# Antibody Fv substitutions against a bacterial helix-turn-helix domain protein

The target is a bacterial helix-turn-helix domain protein.

Target sequence: MTAADDHLNALFKALGDSTRRRIIDELSRRSRQSLFEIHTRVLQEYGVDLTRQAFSRHLSALEAAGVLVVEWQGTTKLHSLNTKPLVELRSGWLSKFGENE

Starting Fv, with heavy (HC) and light (LC) chains each numbered sequentially: VH: EVQLVQSGAEVKKPGASVKVSCKASGYNFLDLDMHWVRQAPGQGLEWIGGIFPYNGETKYRQKFQGRVTMTADTSTSTVYMELSSLRSEDTAVYYCARDDFGDGDDDIIIGMAVWGQGTLVTVSS VL: DVQVTQSPSSLSASVGDRVTITCRSSQSLTDSDGYNFLSWYLHKPGKAPQLLIYEASNRASGVPDRFSGSGSGTDFTLTISSLQPEDFATYYCMQNLYSLPTFGQGTKVEIK

This is the structural model for those sequences.
Amino acid sequence: MTAADDHLNALFKALGDSTRRRIIDELSRRSRQSLFEIHTRVLQEYGVDLTRQAFSRHLSALEAAGVLVVEWQGTTKLHSLNTKPLVELRSGWLSKFGENE
Amino acid sequence: EVQLVQSGAEVKKPGASVKVSCKASGYNFLDLDMHWVRQAPGQGLEWIGGIFPYNGETKYRQKFQGRVTMTADTSTSTVYMELSSLRSEDTAVYYCARDDFGDGDDDIIIGMAVWGQGTLVTVSS
Amino acid sequence: DVQVTQSPSSLSASVGDRVTITCRSSQSLTDSDGYNFLSWYLHKPGKAPQLLIYEASNRASGVPDRFSGSGSGTDFTLTISSLQPEDFATYYCMQNLYSLPTFGQGTKVEIK
Repeated sequence: MTAADDHLNALFKALGDSTRRRIIDELSRRSRQSLFEIHTRVLQEYGVDLTRQAFSRHLSALEAAGVLVVEWQGTTKLHSLNTKPLVELRSGWLSKFGENE
Repeated sequence: EVQLVQSGAEVKKPGASVKVSCKASGYNFLDLDMHWVRQAPGQGLEWIGGIFPYNGETKYRQKFQGRVTMTADTSTSTVYMELSSLRSEDTAVYYCARDDFGDGDDDIIIGMAVWGQGTLVTVSS
Repeated sequence: DVQVTQSPSSLSASVGDRVTITCRSSQSLTDSDGYNFLSWYLHKPGKAPQLLIYEASNRASGVPDRFSGSGSGTDFTLTISSLQPEDFATYYCMQNLYSLPTFGQGTKVEIK
């Protein structure tokens, strides 16, 4: 189905970047983070030395792929991980690999 | 209308310090990094450093590390750059510039589209 | 620090000439999504720098279509298709992928 293929393609594209996977790891540890908090922690833990502008594009890509839940606390945008697409990938197409192990 | 208005020209002696201000208006001051860029006579543009007003985080070019301090005053929407131990080679026009970027729609990432008018700092004995 | 190097350092041209300036980066400025973190600026004495091109190829608001940018990875080009009297200036590329933004050394375009 074309729509399901488009969604899956978007998810794999989002996951195909090491910075975005590190953002996912950080958000799995702490929810409800601003762009600044995520950027600082990912820099500190993984040495990712990107401009805030470049880093912001990664958050936008994850949000567009449905991997983030966004909420506002005043004027601050807070990001949390939405695991649903990841769980669906794990329990769906990926689940058939490794059955013989 | 987005504007960056800098403080006036300064004349300083070697060894002194200078503090240049950049007052922002027309946008949410906390949202975007502010950069300082200079041009000495006969030289190109040189990035000095930047500050994120939200939390005051700064980054400086190594050559200026130890001599430059950038601060932000959120109550006045003003960024300051202080350069100490001035030398004659610090004579330059100093610009503040806002780092523009989109909100994540992939529409616009716009480098430094908004600049202050420049502040001439002259260091002479 | 990421180094960006422009070529040539200066050039002389006449009104109507086609002008090409190159910018080479020590590291790729293209992210995994194909976005290019390279911008071009025009600077005239006594005026603030003016953004011309962002994302390597997009004209900033109000910039005439004689200005075009191209390139990806480490190699980028600014082209002025037909030089006008107001285009005599110094041009700079800048990378902003890495947290210490870097300007090229500049290319001065002078009247012949």

All structures and effects described here come from computation, and none is measured by experiment.

## Step 1: LC S32R and L97A

LC S32 hydrogen-bonds to target D17, while LC L97 rests on target L50 and pairs backbones with T51. Replacing both is expected to reduce affinity, so the starting design remains the current lead. The variant cannot be placed reliably on the target, leaving its contacts and the cause unknown.

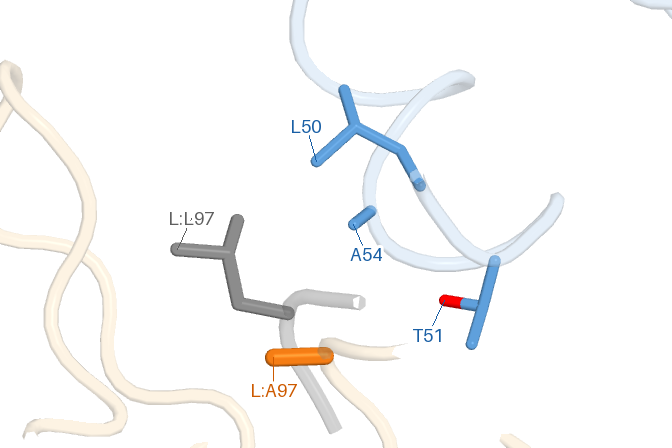
LC L97A near target L50, T51 and A54, with the old side chain gray, the new one orange and target residues blue. In every panel, a dashed line is a polar contact in that particular model; the text follows the consensus of the predictions, so the two can differ.

## Step 2: HC F52L and G111P

HC F52 lies against target R52, and HC G111 has no stable contact. The pair is expected to enhance affinity and becomes the current lead.

The pose shifts: HC L52 now meets target F36, and HC P111 takes over from HC F101 against target Q53. HC Y54 gains a hydrogen bond to target E37, and HC D107 reaches target L59, though close to the like-charged E63. Proline may stiffen CDR-H3 while adding packing, but neither substitution is tested alone.

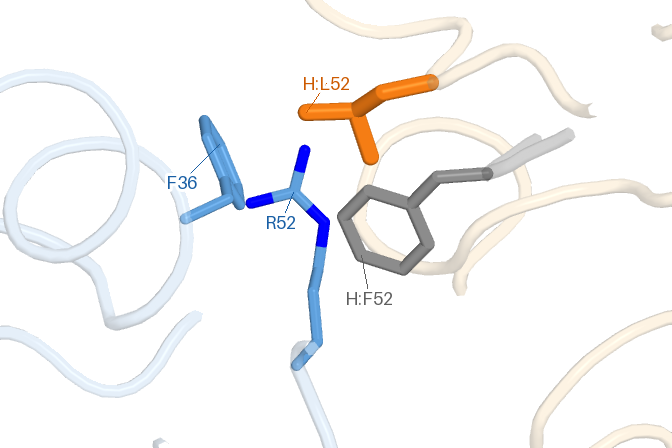
HC F52L beside target F36 and R52.

## Step 3: HC Y54F and E57R, LC E55D and S99Y

HC Y54 touches target F36 and E37, and LC S99 hydrogen-bonds to target D49. HC E57 and LC E55 form salt bridges with target R52 and R57, respectively. The set is expected to reduce affinity sharply and is dropped.

HC F54 keeps only the packing, LC D55 keeps its bridge, and LC Y99 trades the hydrogen bond for contact with target L50 and T51. The likeliest problem is HC R57, which puts a positive charge where target R52 had an acidic partner.

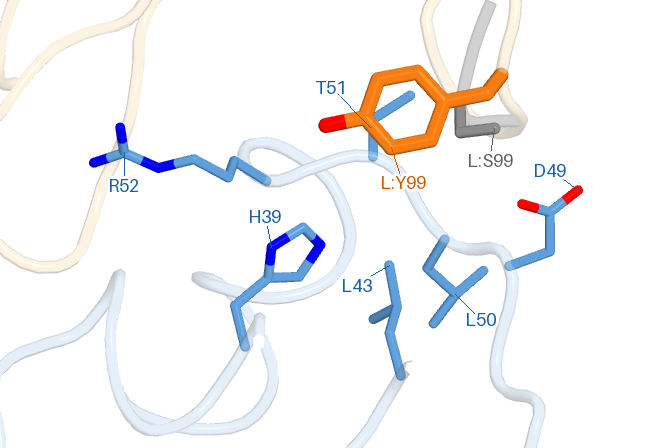
LC S99Y with target D49, L50 and T51.

## Step 4: HC D106Y and LC Y98W

HC D106 grazes target K77, as LC Y98 does target D49 and T51. Affinity is expected to stay about the same, and the current lead stands. HC Y106 settles on target W72 and LC W98 on target D49 and L50, but HC D107 stops packing against target L59 and H79. The gains and losses may cancel.

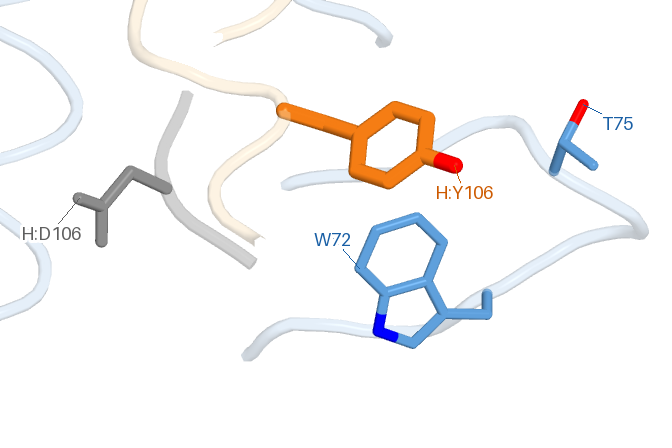
HC D106Y near target W72 and T75, with the old binder overlaid on the new pose.

## Step 5: HC I109L and LC S99H

HC I109 nestles among target L35, R52, Q53 and S56, and LC S99 hydrogen-bonds to target D49. No appreciable change in affinity is expected, and neither substitution is kept. HC L109 touches the same four residues, suggesting that either aliphatic isomer fits. LC H99 leans on target D49 without the hydrogen bond.

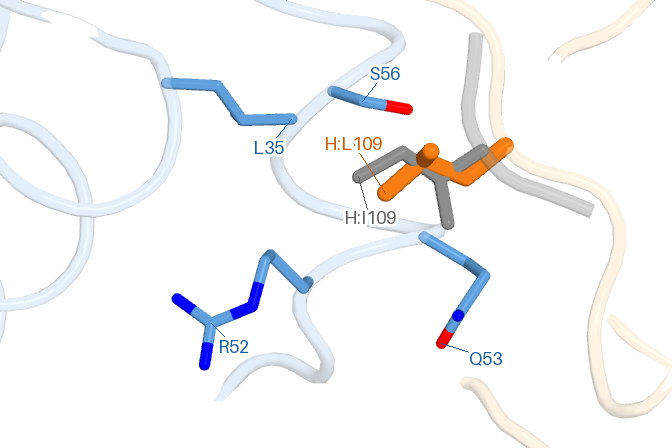
HC I109L among target L35, R52, Q53 and S56.

## Step 6: HC G104D and LC S99T

HC G104 makes no lasting contact, while LC S99 has its bond to target D49. These substitutions are expected to enhance affinity, and both are carried forward.

LC T99 hydrogen-bonds to the backbone of target D49, LC L97 regains packing on target L50, and HC D106 meets target W72. Threonine's branched side chain may steady CDR-L3 against this target loop. HC D104 has no steady partner, though an indirect contribution is possible.

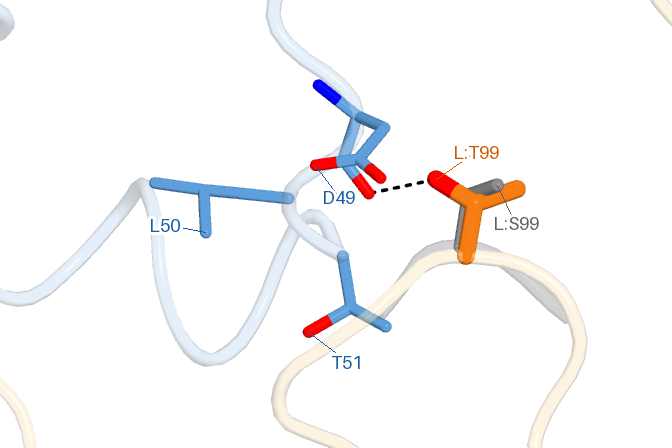
LC S99T alongside target D49, L50 and T51.

## Step 7: HC D33Y and LC Y98H

HC D33 in CDR-H1 forms a salt bridge with target R52, and LC Y98 rests on target L50. The variant is expected to reduce affinity and is set aside. HC Y33 still touches the arginine but cannot balance its charge, a plausible cost. LC H98 bonds to the backbone of target D49, while LC T99 rearranges its bonds there.

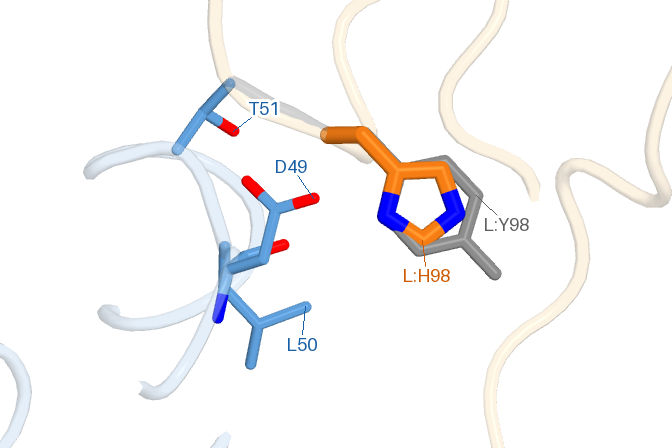
LC Y98H near target D49, L50 and T51.

## Step 8: HC D31Y, LC S32R, F37V and Y98N

HC D31 contacts target F36 and T76, and LC S32 bonds to target D17. LC F37 covers target Q53, A54 and R57, and LC Y98 touches target L50. A large reduction in affinity is expected, so the current lead stays.

HC Y31 loses the hydrogen bond to target T76, LC R32 turns to target T19 and L50, LC V37 hardly reaches the surface, and LC N98 disengages. The bridge from LC D33 to target R20 also breaks. Lost aromatic packing and polar contacts probably add up.

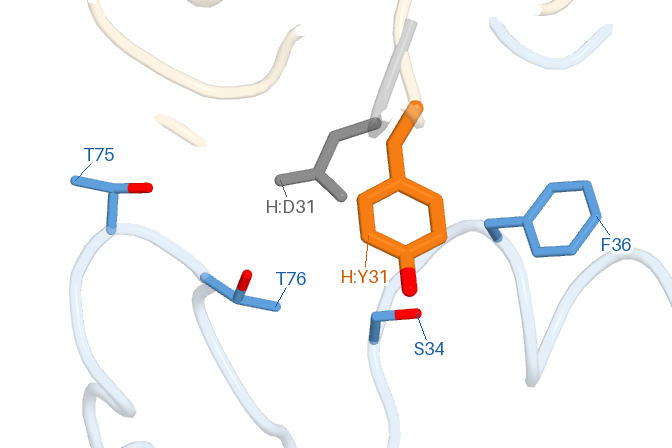
HC D31Y with target F36, T75 and T76.

## Step 9: HC G102I, D106T and I108D, LC Y98K

In CDR-H3, HC G102 has no stable partner, HC D106 lies on target W72, and HC I108 on target R57. LC Y98 touches target L50. Together the substitutions are expected to enhance affinity, and all enter the current lead.

HC D108 still packs against target R57, adding a salt bridge to it and a hydrogen bond to target S60. The other three new side chains only brush the target. Matching the arginine with an acid is the likeliest benefit, although it is not isolated.

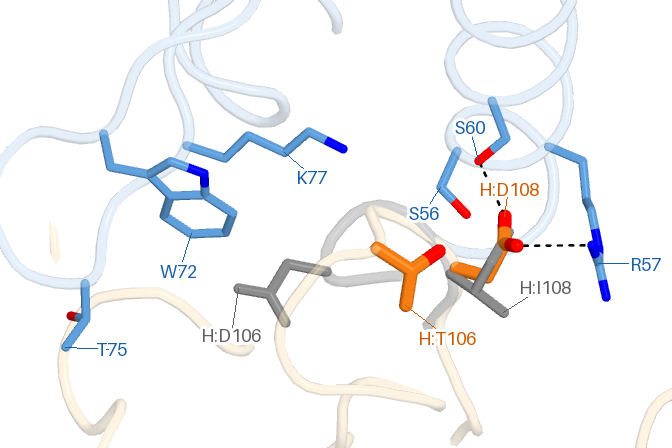
HC I108D and D106T with target R57, S60, W72 and K77.

## Step 10: HC I109T and LC E55T

HC I109 presses against target R52 and Q53, while LC E55 in CDR-L2 pairs with target R57. This combination is expected to reduce affinity greatly and is discarded. HC T109 makes only glancing contact, and LC T55 none that persists. A new hydrogen bond from LC Y35 to target R57 apparently cannot make up for the lost packing and charge.

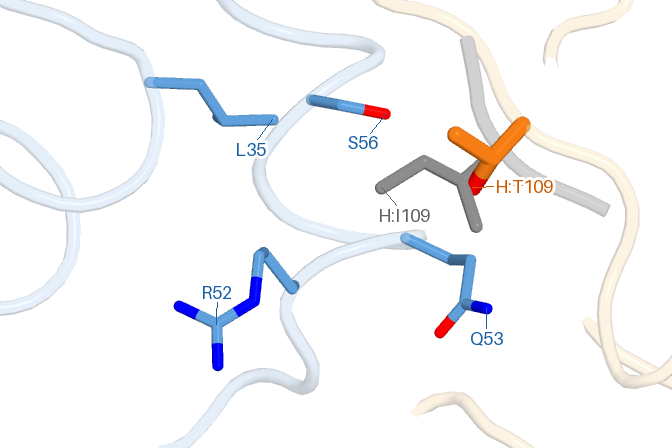
HC I109T among target L35, R52, Q53 and S56.

## Step 11: HC D33Y and L52V

HC D33 bridges to target R52, and HC L52 sits on target F36. The changes are expected to reduce affinity and are not kept. HC V52 preserves its contact, but HC Y33 scarcely meets target R52, and HC E57 loses its bridge too. Depriving the arginine of both acids probably explains the decline.

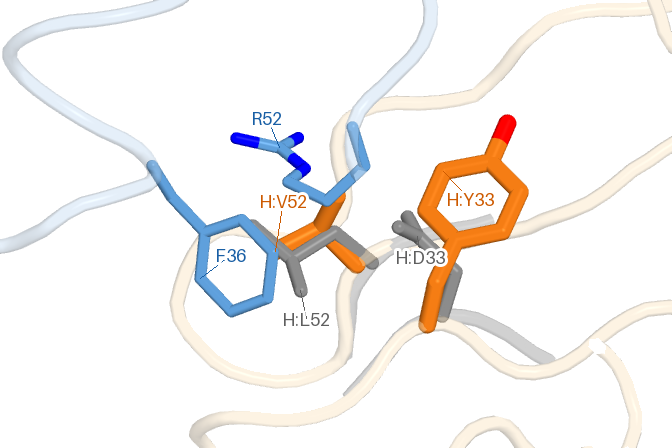
HC L52V and D33Y beside target F36 and R52.

## Step 12: HC D108Y and I109L, LC Y35N and N96P

HC D108 and LC Y35 both engage target R57, HC I109 contacts target R52 and Q53, and LC N96 bonds to target T51 and Q53. Reduced affinity is expected, leaving the current lead in place.

HC Y108 retains packing but loses the salt bridge and the bond to target S60, and LC N35 nearly leaves target R57. LC P96 no longer hydrogen-bonds to target Q53. HC L109 packs broadly, so the looser hold on target R57 seems the likelier cause.

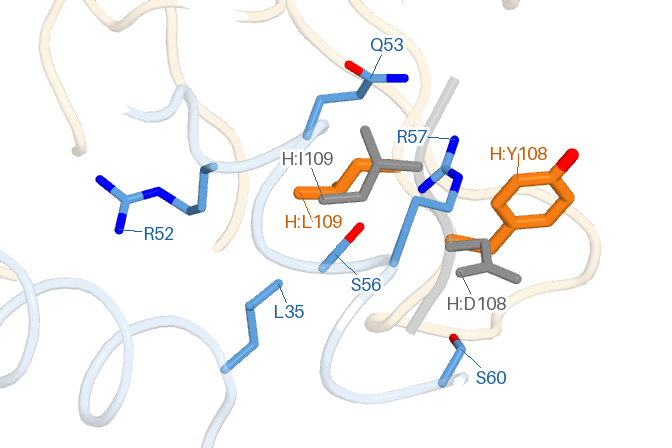
HC I109L and D108Y with target R52, Q53, R57 and S60.

## Step 13: HC D104F and LC D33V

HC D104 skims target W72, and LC D33 in CDR-L1 forms a salt bridge with target R20. The pair is expected to reduce affinity steeply and is dropped. HC F104 remains marginal, while LC V33 only grazes target R20, R57 and H58. This points to the lost bridge as the main cost.

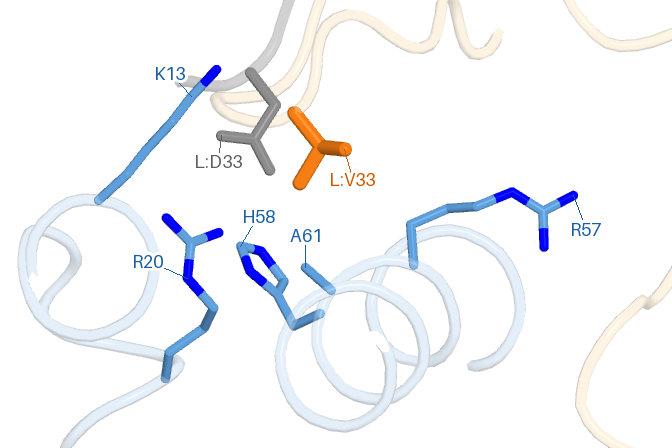
LC D33V near target R20, R57 and H58.

## Step 14: HC D31T and D33T

HC D31 hydrogen-bonds to target T75 and T76, and HC D33 pairs with target R52. The threonines are expected to reduce affinity, so the aspartates stay. HC T31 loses both bonds, and HC T33 offers the arginine a hydrogen bond, probably an incomplete replacement for a charged partner.

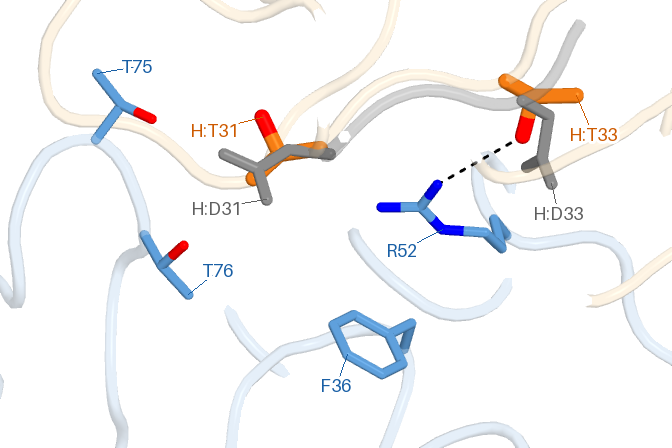
HC D31T and D33T with target R52, T75 and T76.

## Step 15: HC D33N and K59F

HC D33 holds target R52, while HC K59 lightly touches target H39. The variant is expected to reduce affinity strongly and is discarded. HC N33 makes little contact with the arginine, HC F59 finds no partner, and HC D31 loses its bond to target T76. Since asparagine resembles aspartate in shape, charge appears to matter at HC 33, though HC K59F may share the cost.

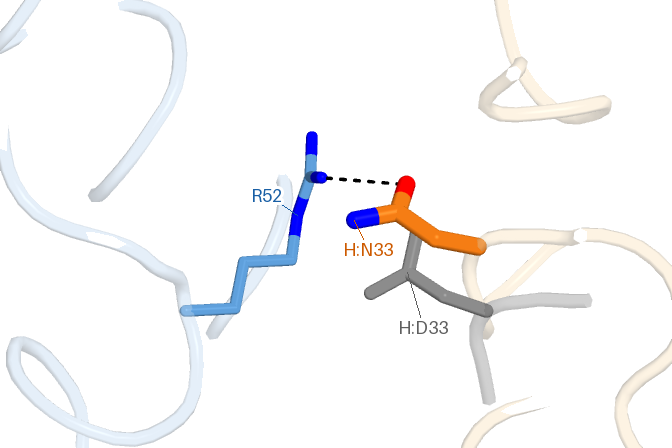
HC D33N beside target R52.

## Step 16: HC I109Y and LC F37P

HC I109 lies against target R52 and Q53, and LC F37 spans target Q53, A54 and R57. These substitutions are expected to reduce affinity greatly, and the current lead is retained. HC Y109 keeps its packing and adds target L35, but LC P37 only brushes target Q53. Losing the ring is the likely cause, perhaps compounded by proline straining the backbone or tyrosine displacing CDR-H3.

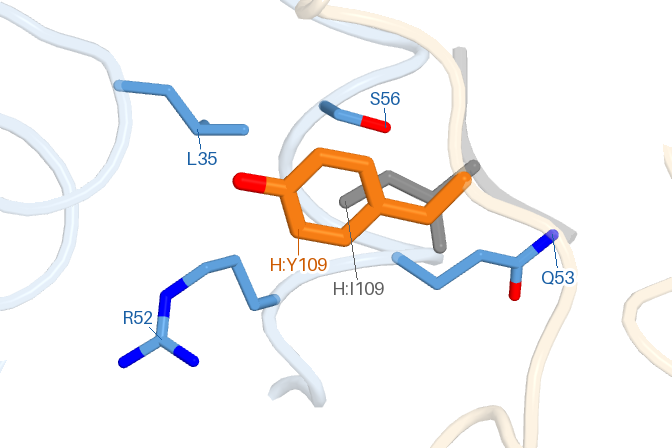
HC I109Y among target L35, R52, Q53 and S56.

## The resulting design

The best design is the one from step 9, carrying HC F52L, G102I, G104D, D106T, I108D and G111P with LC Y98K and S99T. Together these are expected to enhance affinity greatly over the start, and the interface is modelled with confidence.

Final sequence: VH: EVQLVQSGAEVKKPGASVKVSCKASGYNFLDLDMHWVRQAPGQGLEWIGGILPYNGETKYRQKFQGRVTMTADTSTSTVYMELSSLRSEDTAVYYCARDDFIDDDTDDIIPMAVWGQGTLVTVSS VL: DVQVTQSPSSLSASVGDRVTITCRSSQSLTDSDGYNFLSWYLHKPGKAPQLLIYEASNRASGVPDRFSGSGSGTDFTLTISSLQPEDFATYYCMQNLKTLPTFGQGTKVEIK

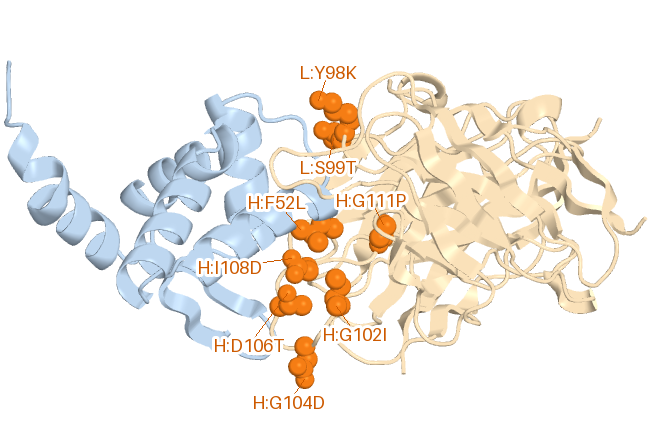
The final complex, with the target pale blue, the binder pale orange and side chains that differ from the start as orange spheres.

## What this target wants

The predictions favor acids facing the target's arginines: HC D33 and E57 for target R52, HC D108 and LC E55 for target R57, and LC D33 for target R20. Every variant that removes one of these charges has lower predicted affinity, although each also carries other substitutions.

Around target Q53, the models favor isoleucine or leucine at HC 109, proline at HC 111 and an aromatic ring at LC 37. HC L52 and Y54 supply hydrophobic cover for target F36. Hydrogen bonds complete the site, with LC N96, L97 and T99 along target D49 to T51, HC D31 at target T75 and T76, and HC D107 at target S56 and H79.

The predictions argue against neutralizing or reversing the bridging acids, shrinking LC F37, or placing a small polar residue at HC 109. Larger aromatic side chains at the peripheral HC 106 and LC 98 bring no expected gain.